User: How can a small protein grip a helical surface that mixes hydrophobic side chains with charged ones? The target is a DNA-binding helix-turn-helix protein from Lachnospiraceae, possibly just one domain of it.

Target: MEYPVLDAKATGARIKEIRKAYHIKVEEIARFMGFESDQAVYKWQRGDSLPTVDNLYALSRLFGTSVDDILRGSREKDESSSLPVYRDFYETKLAG

Starting minibinder: GMLSRVAKEFKKRKKAGMILLTQTRVRISAGVKSKKDLIEALKEVREIYKNDPEVVKLADKLLKLAEKIKEGEVKEFAKELEKLREEVLKAQ

Predicted complex (target, then binder):
């Protein structure tokens, strides 16, 4: 059994992808999280750090996705990135 | 404006308000064409967050208001939703 490992760079790219697709500013995420600055969100997007579990939960609520839609593992490099279909969001399960 | 009577409730439930208003914006960002489309967007968000009683409560308040508008007021309602989102964000 191969042990799955989170890919901070790919996860950060995913966060940025969803944010931009939804036209959400970095500062809006920071305010939603209750952060004093937007630095943590920029660090996530660059892959310099991962959100905590509670940050991921809050992101999933704001984005209307699952936590799994946000996280990327080291073995998911070949899977196409796609955004949820708006009209079929909860019927459009996780990609794959 | 059209949403002034619910603004206090949204600021009281800031996180739920941000979730609802952001997800509604996502669904109408290409341009809302009709009252029916606006109501469908609100109902879709309500269904996604049906297990979050704070989101459901706010969604029901918006749905009641949306049901009362005229077709000519749909774009104004959408603008008012974005203004409300900005107010809730500032109250964070």
């Amino acid at each position: 059994m191969e042990y799955p490992v989170l890919d901070a760079k790919a996860t950060g790219a995913r966060i940025k992808e969803i944010r931009k697709a939804y036209h959400i500013k970095v500062e809006e995420i920071a305010r939603f999280m209750g952060f004093e600055s937007d630095q943590a969100v920029y660090k996530w997007q660059r892959g310099d750090s991962l959100p905590t579990v509670d940050n991921l939960y809050a992101l999933s609520r704001l984005f209307g996705t699952s936590v799994d839609d946000i996280l990327r593992g080291s073995r998911e490099k070949d899977e196409s990135s796609s955004l949820p279909v708006y009209r079929d969001f909860y019927e459009t399960k996780l990609a794959g | 404006g059209m949403l002034s009577r619910v603004a206090k409730e949204f600021k009281k439930r800031k996180k739920a308000g941000m979730i609802l208003l952001t997800q509604t914006r996502v669904r109408i960002s290409a341009g809302v064409k009709s009252k029916k489309d606006l109501i469908e967007a609100l109902k879709e968000v309500r269904e996604i967050y049906k297990n979050d009683p704070e989101v459901v409560k706010l969604a029901d308040k918006l749905l009641k208001l949306a049901e009362k508008i005229k077709e000519g007021e749909v774009k104004e309602f959408a603008k008012e939703l974005e203004k409300l989102r900005e107010e809730v964000l500032k109250a964070q």

Expert: It has to cover the hydrophobic groups without stranding the polar ones. All structures and binding outcomes here are computed by a model, not measured. Each step is compared with the baseline, the best design so far.

User: What does T22→W + R25→F do? In the binder's second helix, T22 rests against target I24 and L62, and R25 hydrogen-bonds to target H23's backbone.

Expert: It brings a large predicted loss, with no reliable pose. Tryptophan may be too bulky, and phenylalanine cannot supply arginine's hydrogen bond.

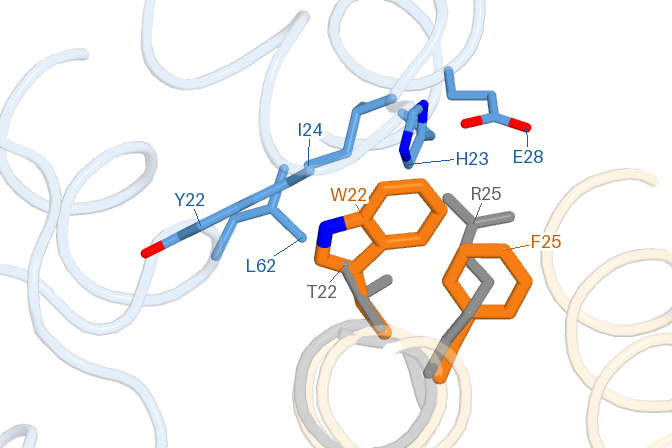
T22→W + R25→F overlaid on the baseline pose near target H23, I24 and L62, with old side chains gray, new ones orange and target residues blue. Here and below, any dashes link polar atoms that lie close in one sampled model; the text follows the consensus of the predictions, so the two can differ.

User: And R27→I + L89→R? R27 grazes target Y86, while L89, in the fifth helix, lies against target E28 and R31.

Expert: This is a far poorer predicted binder, and its placement is uncertain. The new arginine might repel target R31, but neither replacement is tested alone.

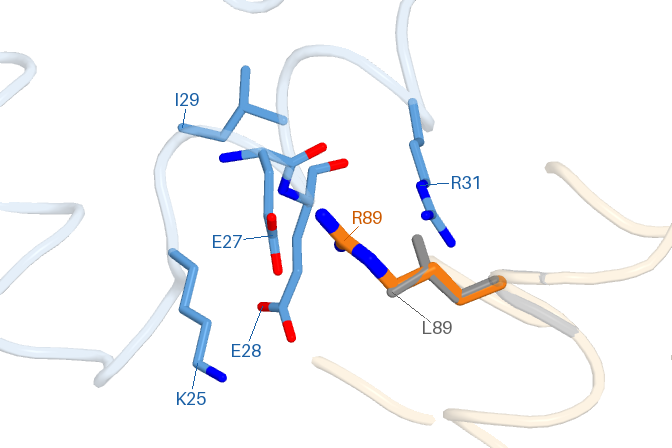
L89→R overlaid on the baseline pose near target E28 and R31.

User: What about I19→E + I48→M? I19 contacts target F32 and R61; I48, in the third helix, has no steady partner.

Expert: The predicted loss is large, and no convincing complex emerges. Burying a charge against target F32 is probably costly, even with target R61 nearby.

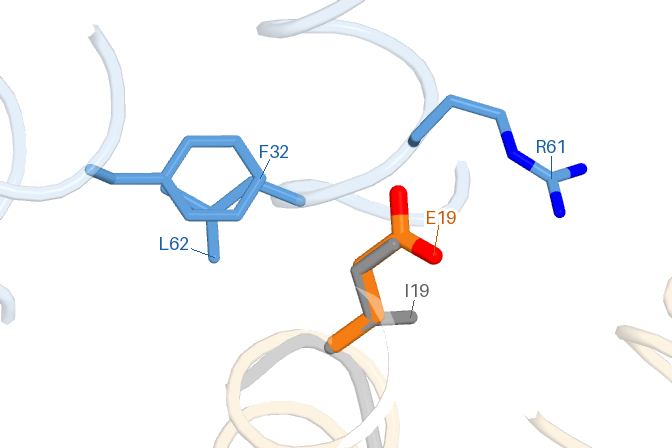
I19→E overlaid on the baseline pose near target F32 and R61.

User: Take T22→K + Q23→L. T22 meets target I24 and L62, and Q23 hydrogen-bonds to the backbone of target L62 and F63.

Expert: Again the predicted binder is much poorer, with no dependable pose. The pair plausibly reverses the local chemistry, putting charge against hydrocarbon and hydrocarbon against polar backbone.

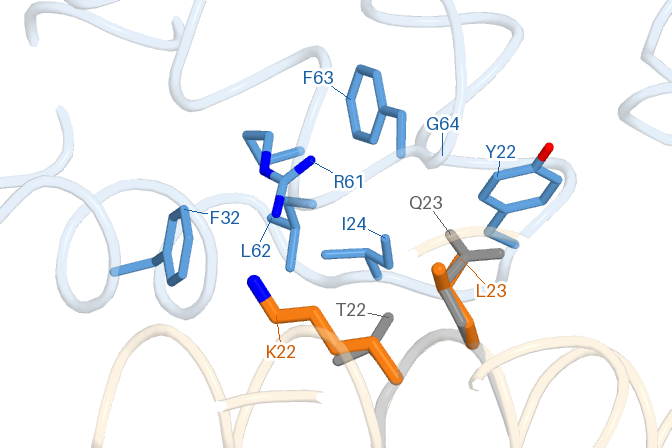
T22→K + Q23→L overlaid on the baseline pose near target I24, L62 and F63.

User: How does R85→F + L89→H fare? R85 forms a salt bridge with target E28, and L89 touches target E28 and R31.

Expert: It suffers a large predicted loss. Both rings contact target E28 and histidine hydrogen-bonds to target R31, but the pose shifts and binder D52 stops packing against target R61. Losing the salt bridge may outweigh the new bond.

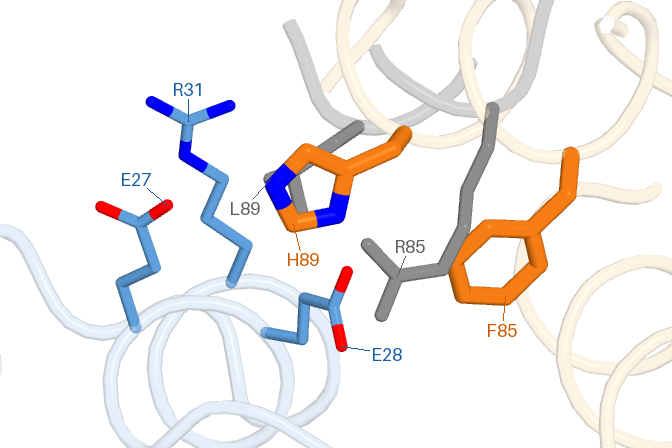
R85→F + L89→H beside target E28 and R31.

User: What about S29→R, in the second helix? The serine has no lasting target contact.

Expert: A predicted gain makes this the new baseline. Arginine lies against target H23 and hydrogen-bonds to it, apparently spanning a gap too wide for serine.

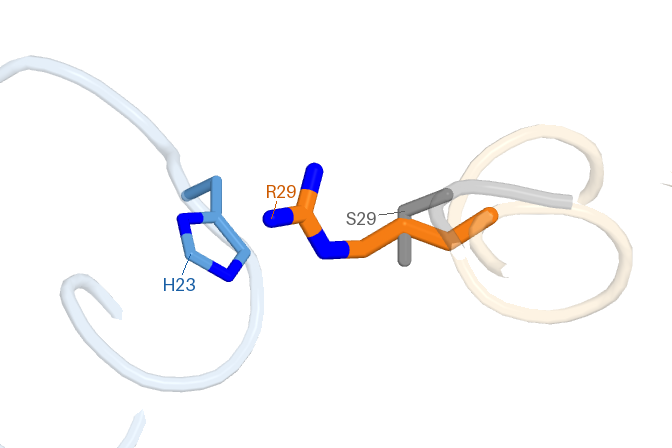
S29→R beside target H23.

User: And R25→L + R85→F? These arginines bond to target H23's backbone and target E28, respectively.

Expert: The result is a much poorer predicted binder. Leucine finds no steady partner, and phenylalanine only leans on target E28. Binder A30 reaches target Y90, but binder R29 loses its hydrogen bond and Q92 leaves target R31. The missing polar links are the likely cause.

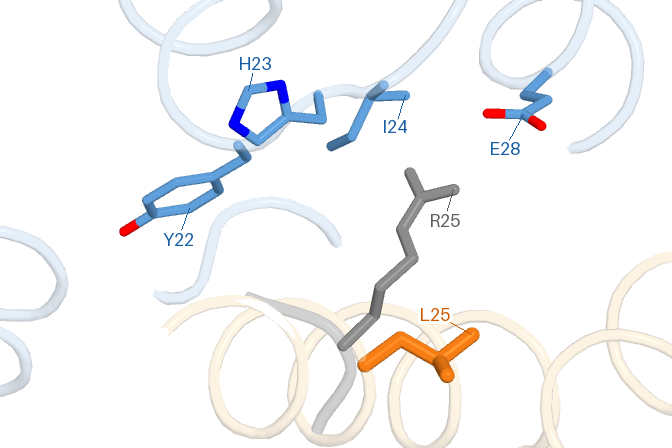
R25→L near target H23 and E28.

User: In the third helix, E40 brushes target K93 and E44 rests on target F89. What does E40→K + E44→P do?

Expert: It causes a large predicted loss. Neither new residue holds a contact, the pose moves, and binder Q92 leaves target R31. Proline may distort the helix, and lysine may repel target K93.

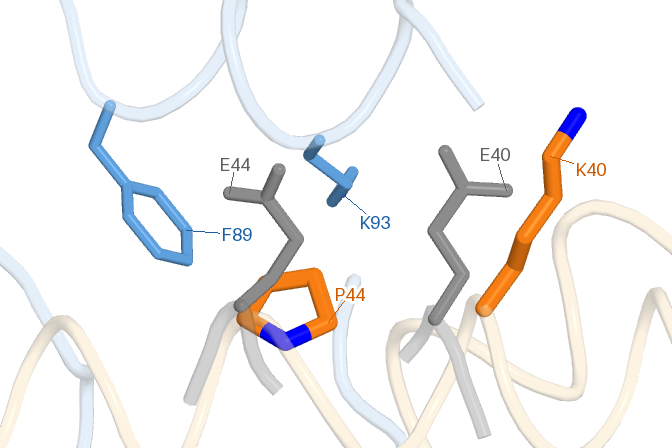
E40→K + E44→P near target F89 and K93.

User: What about K15→H + I48→K? K15, in the second helix, touches target F32 and hydrogen-bonds to its backbone; I48 has no regular partner.

Expert: This is a better predicted binder and becomes the baseline. Histidine keeps both contacts, while K48 meets target G64 and hydrogen-bonds to its backbone. That added bond could explain the gain, though the pair is not separated.

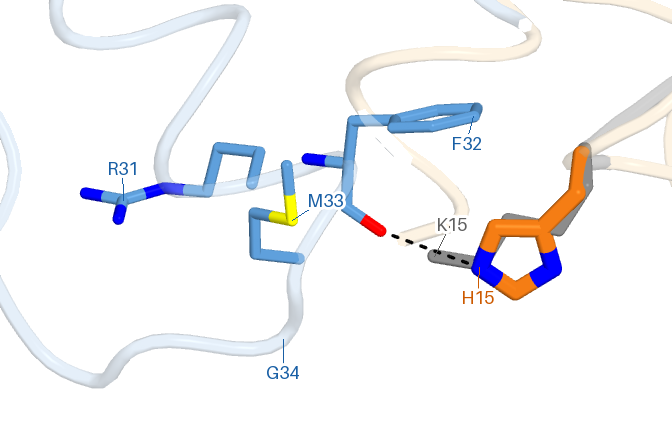
K15→H beside target F32.

User: And R29→Q + Y49→W? R29 lies against target H23; Y49, in the third helix, touches target R61 and bonds to its backbone.

Expert: The pair gives a predicted loss. Tryptophan preserves those contacts and adds target G64, but glutamine only skims target Y22 and H23. Its shorter reach may be responsible.

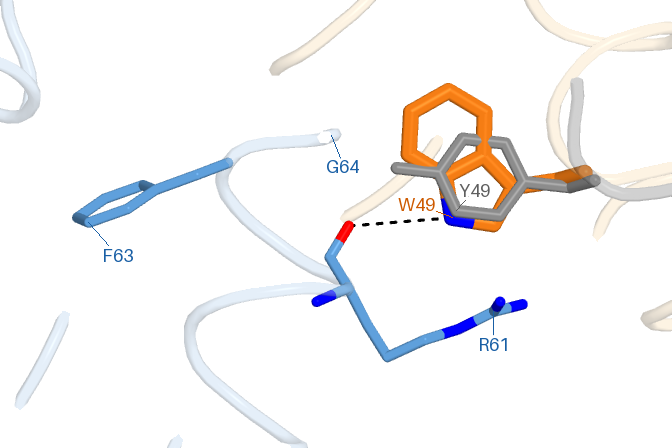
Y49→W beside target R61 and G64.

User: How about R27→E + R85→K? R27 now rests on target F89, and R85 pairs with target E28.

Expert: It is a poorer predicted binder. Glutamate has no stable contact, lysine hardly reaches target E28, and binder R29 leaves target H23. The shifted pose brings binder E86 near target E28, suggesting repulsion.

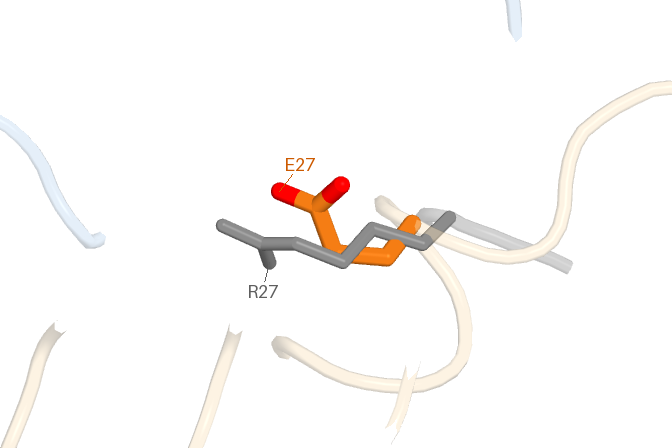
R27→E with the old binder overlaid on the new pose, and no target residue close enough to draw.

User: What of E40→D + Q92→D? E40 has no steady contact now, and the terminal Q92 touches target R31.

Expert: Predicted binding is about the same, so the baseline stays. Neither aspartate engages the target, suggesting that the terminal contact matters little.

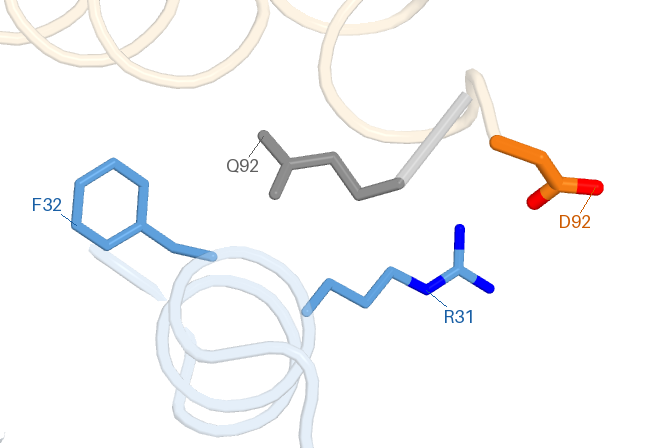
Q92→D near target R31 and F32.

User: And Q23→N, shortening the side chain that bonds to the backbone of target L62 and F63?

Expert: The prediction is essentially unchanged, and the baseline keeps glutamine. Asparagine retains only the bond to target L62, which seems sufficient.

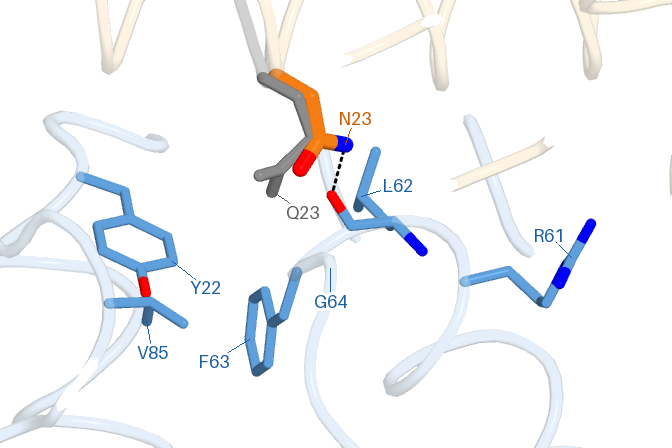
Q23→N beside target L62 and F63.

User: What does H15→P do? The histidine both touches and hydrogen-bonds to target F32.

Expert: A predicted loss follows. Proline scarcely meets target F32, cannot donate a hydrogen bond, and may also disturb the helix.

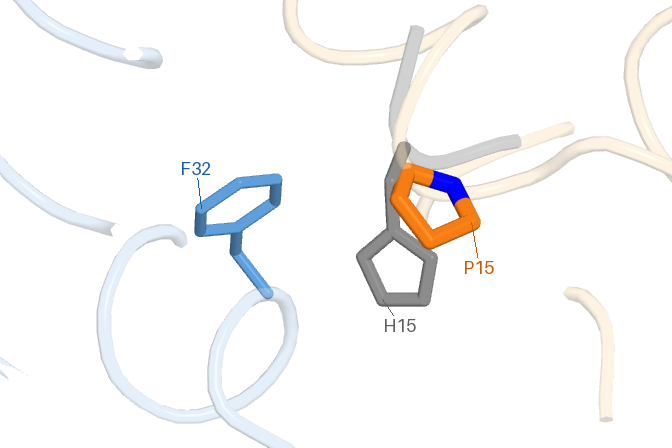
H15→P near target F32.

User: In the fifth helix, what about A78→I + L89→F? A78 has no steady partner; L89 contacts target E28 and R31.

Expert: The pair yields a predicted gain and is carried forward. Isoleucine stays off the target, and phenylalanine rests on target E28 alone. The contacts do not explain the improvement.

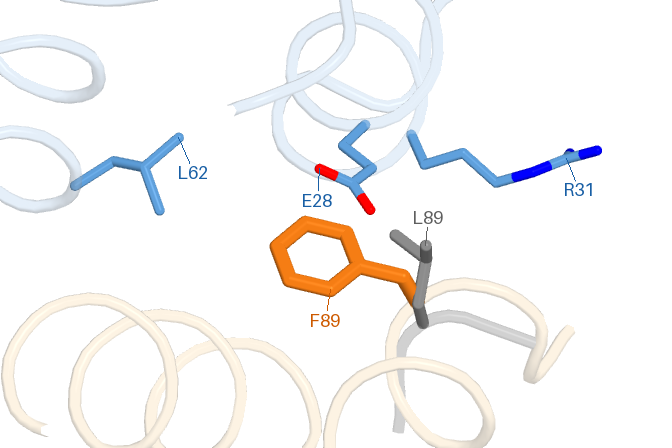
L89→F near target E28 and R31.

User: And T22→Y by itself, where threonine meets target I24 and L62?

Expert: That makes a far poorer predicted binder. Tyrosine keeps both contacts and hydrogen-bonds to target E28, and binder F89 adds target E27 and R31, although binder A30 leaves target Y86. Since the tryptophan and lysine variants also lose, limited room is a reasonable inference.

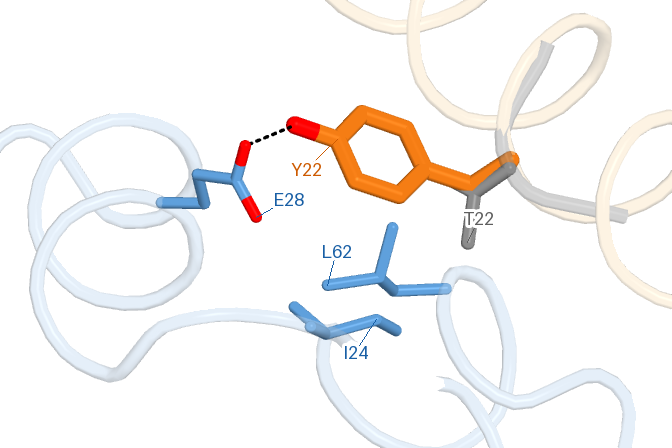
T22→Y beside target I24, E28 and L62.

User: How does M18→W + R27→I fare? M18, in the second helix, lies on target F32; R27 grazes target V85 and F89.

Expert: The outcome is a predicted loss. Tryptophan spreads across target E28, F32 and L62, isoleucine meets target Y86 and F89, and further contacts form nearby. However, binder T22 leaves target L62 and A30 trades target Y86 for Y90, so the added bulk may disrupt the fit.

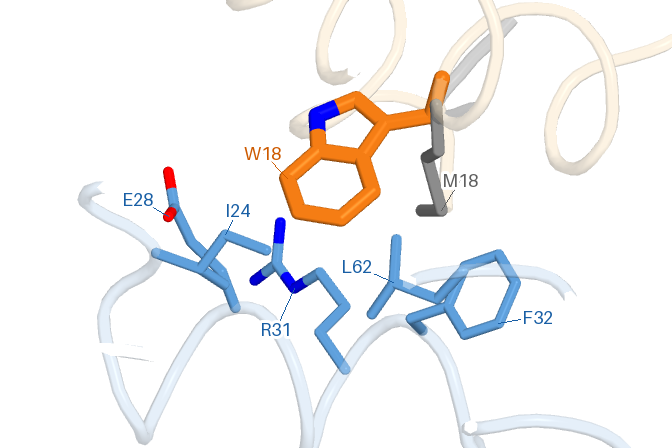
M18→W beside target E28, F32 and L62.

User: And M18→V + R85→K, where M18 touches target F32 and R85 pairs with target E28?

Expert: This is a poorer predicted binder, although both interactions survive. The pose shifts, and binder R25 gains a salt bridge with target E28 but loses a bond to target Y22's backbone. Binder E86 again approaches target E28, so repulsion may contribute.

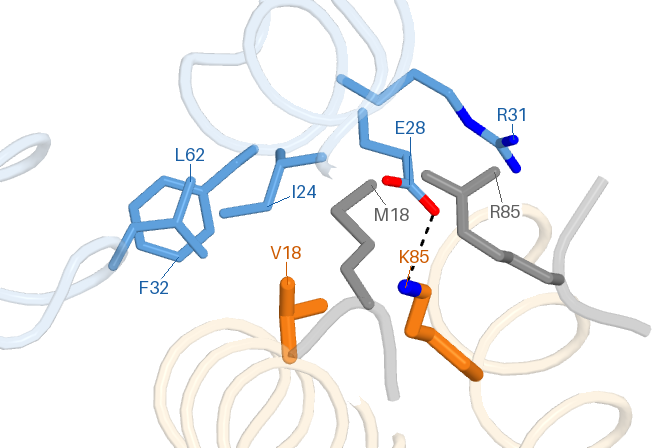
M18→V + R85→K near target E28 and F32.

User: Which design comes out best?

Expert: The one carrying S29→R, K15→H + I48→K and A78→I + L89→F. It is a far better predicted binder than the start, with a confidently modelled interface.

Final sequence: GMLSRVAKEFKKRKHAGMILLTQTRVRIRAGVKSKKDLIEALKEVREKYKNDPEVVKLADKLLKLAEKIKEGEVKEFIKELEKLREEVFKAQ

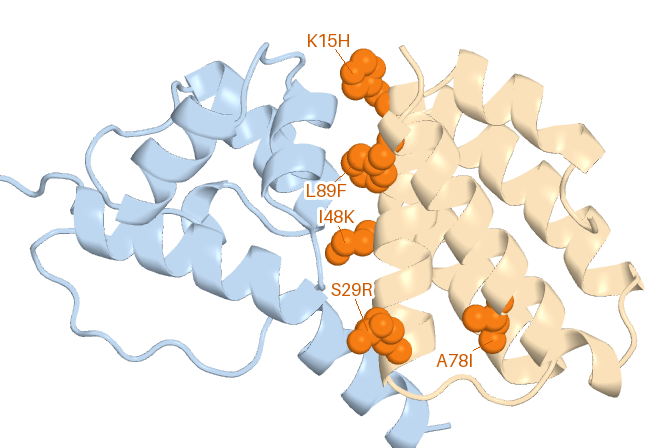
The final complex, with the target pale blue, the binder pale orange and side chains that differ from the start as orange spheres.

User: So what does this target want from a binder?

Expert: The predictions favor a close-fitting second helix. Binder M18 and I19 cover target F32, a small T22 sits against target I24 and L62, and V26 and A30 meet target Y22, V85, Y86 and F89.

Around these, they favor hydrogen-bond donors facing the target's backbone: histidine at binder position 15, glutamine or asparagine at 23, arginine at 25, lysine at 48 and tyrosine at 49. Arginine at 29 reaches target H23. Binder R85, D52 and D37 pair with target E28, R61 and K93, respectively, and binder F89 rests on target E28.

They disfavor bulk at binder position 22 and proline at 15. With less certainty, because the replacements come in pairs, they also disfavor proline at 44, charge at 19 or 22, and giving up arginine at 25 or 85. Extra contacts alone do not ensure a better predicted binder.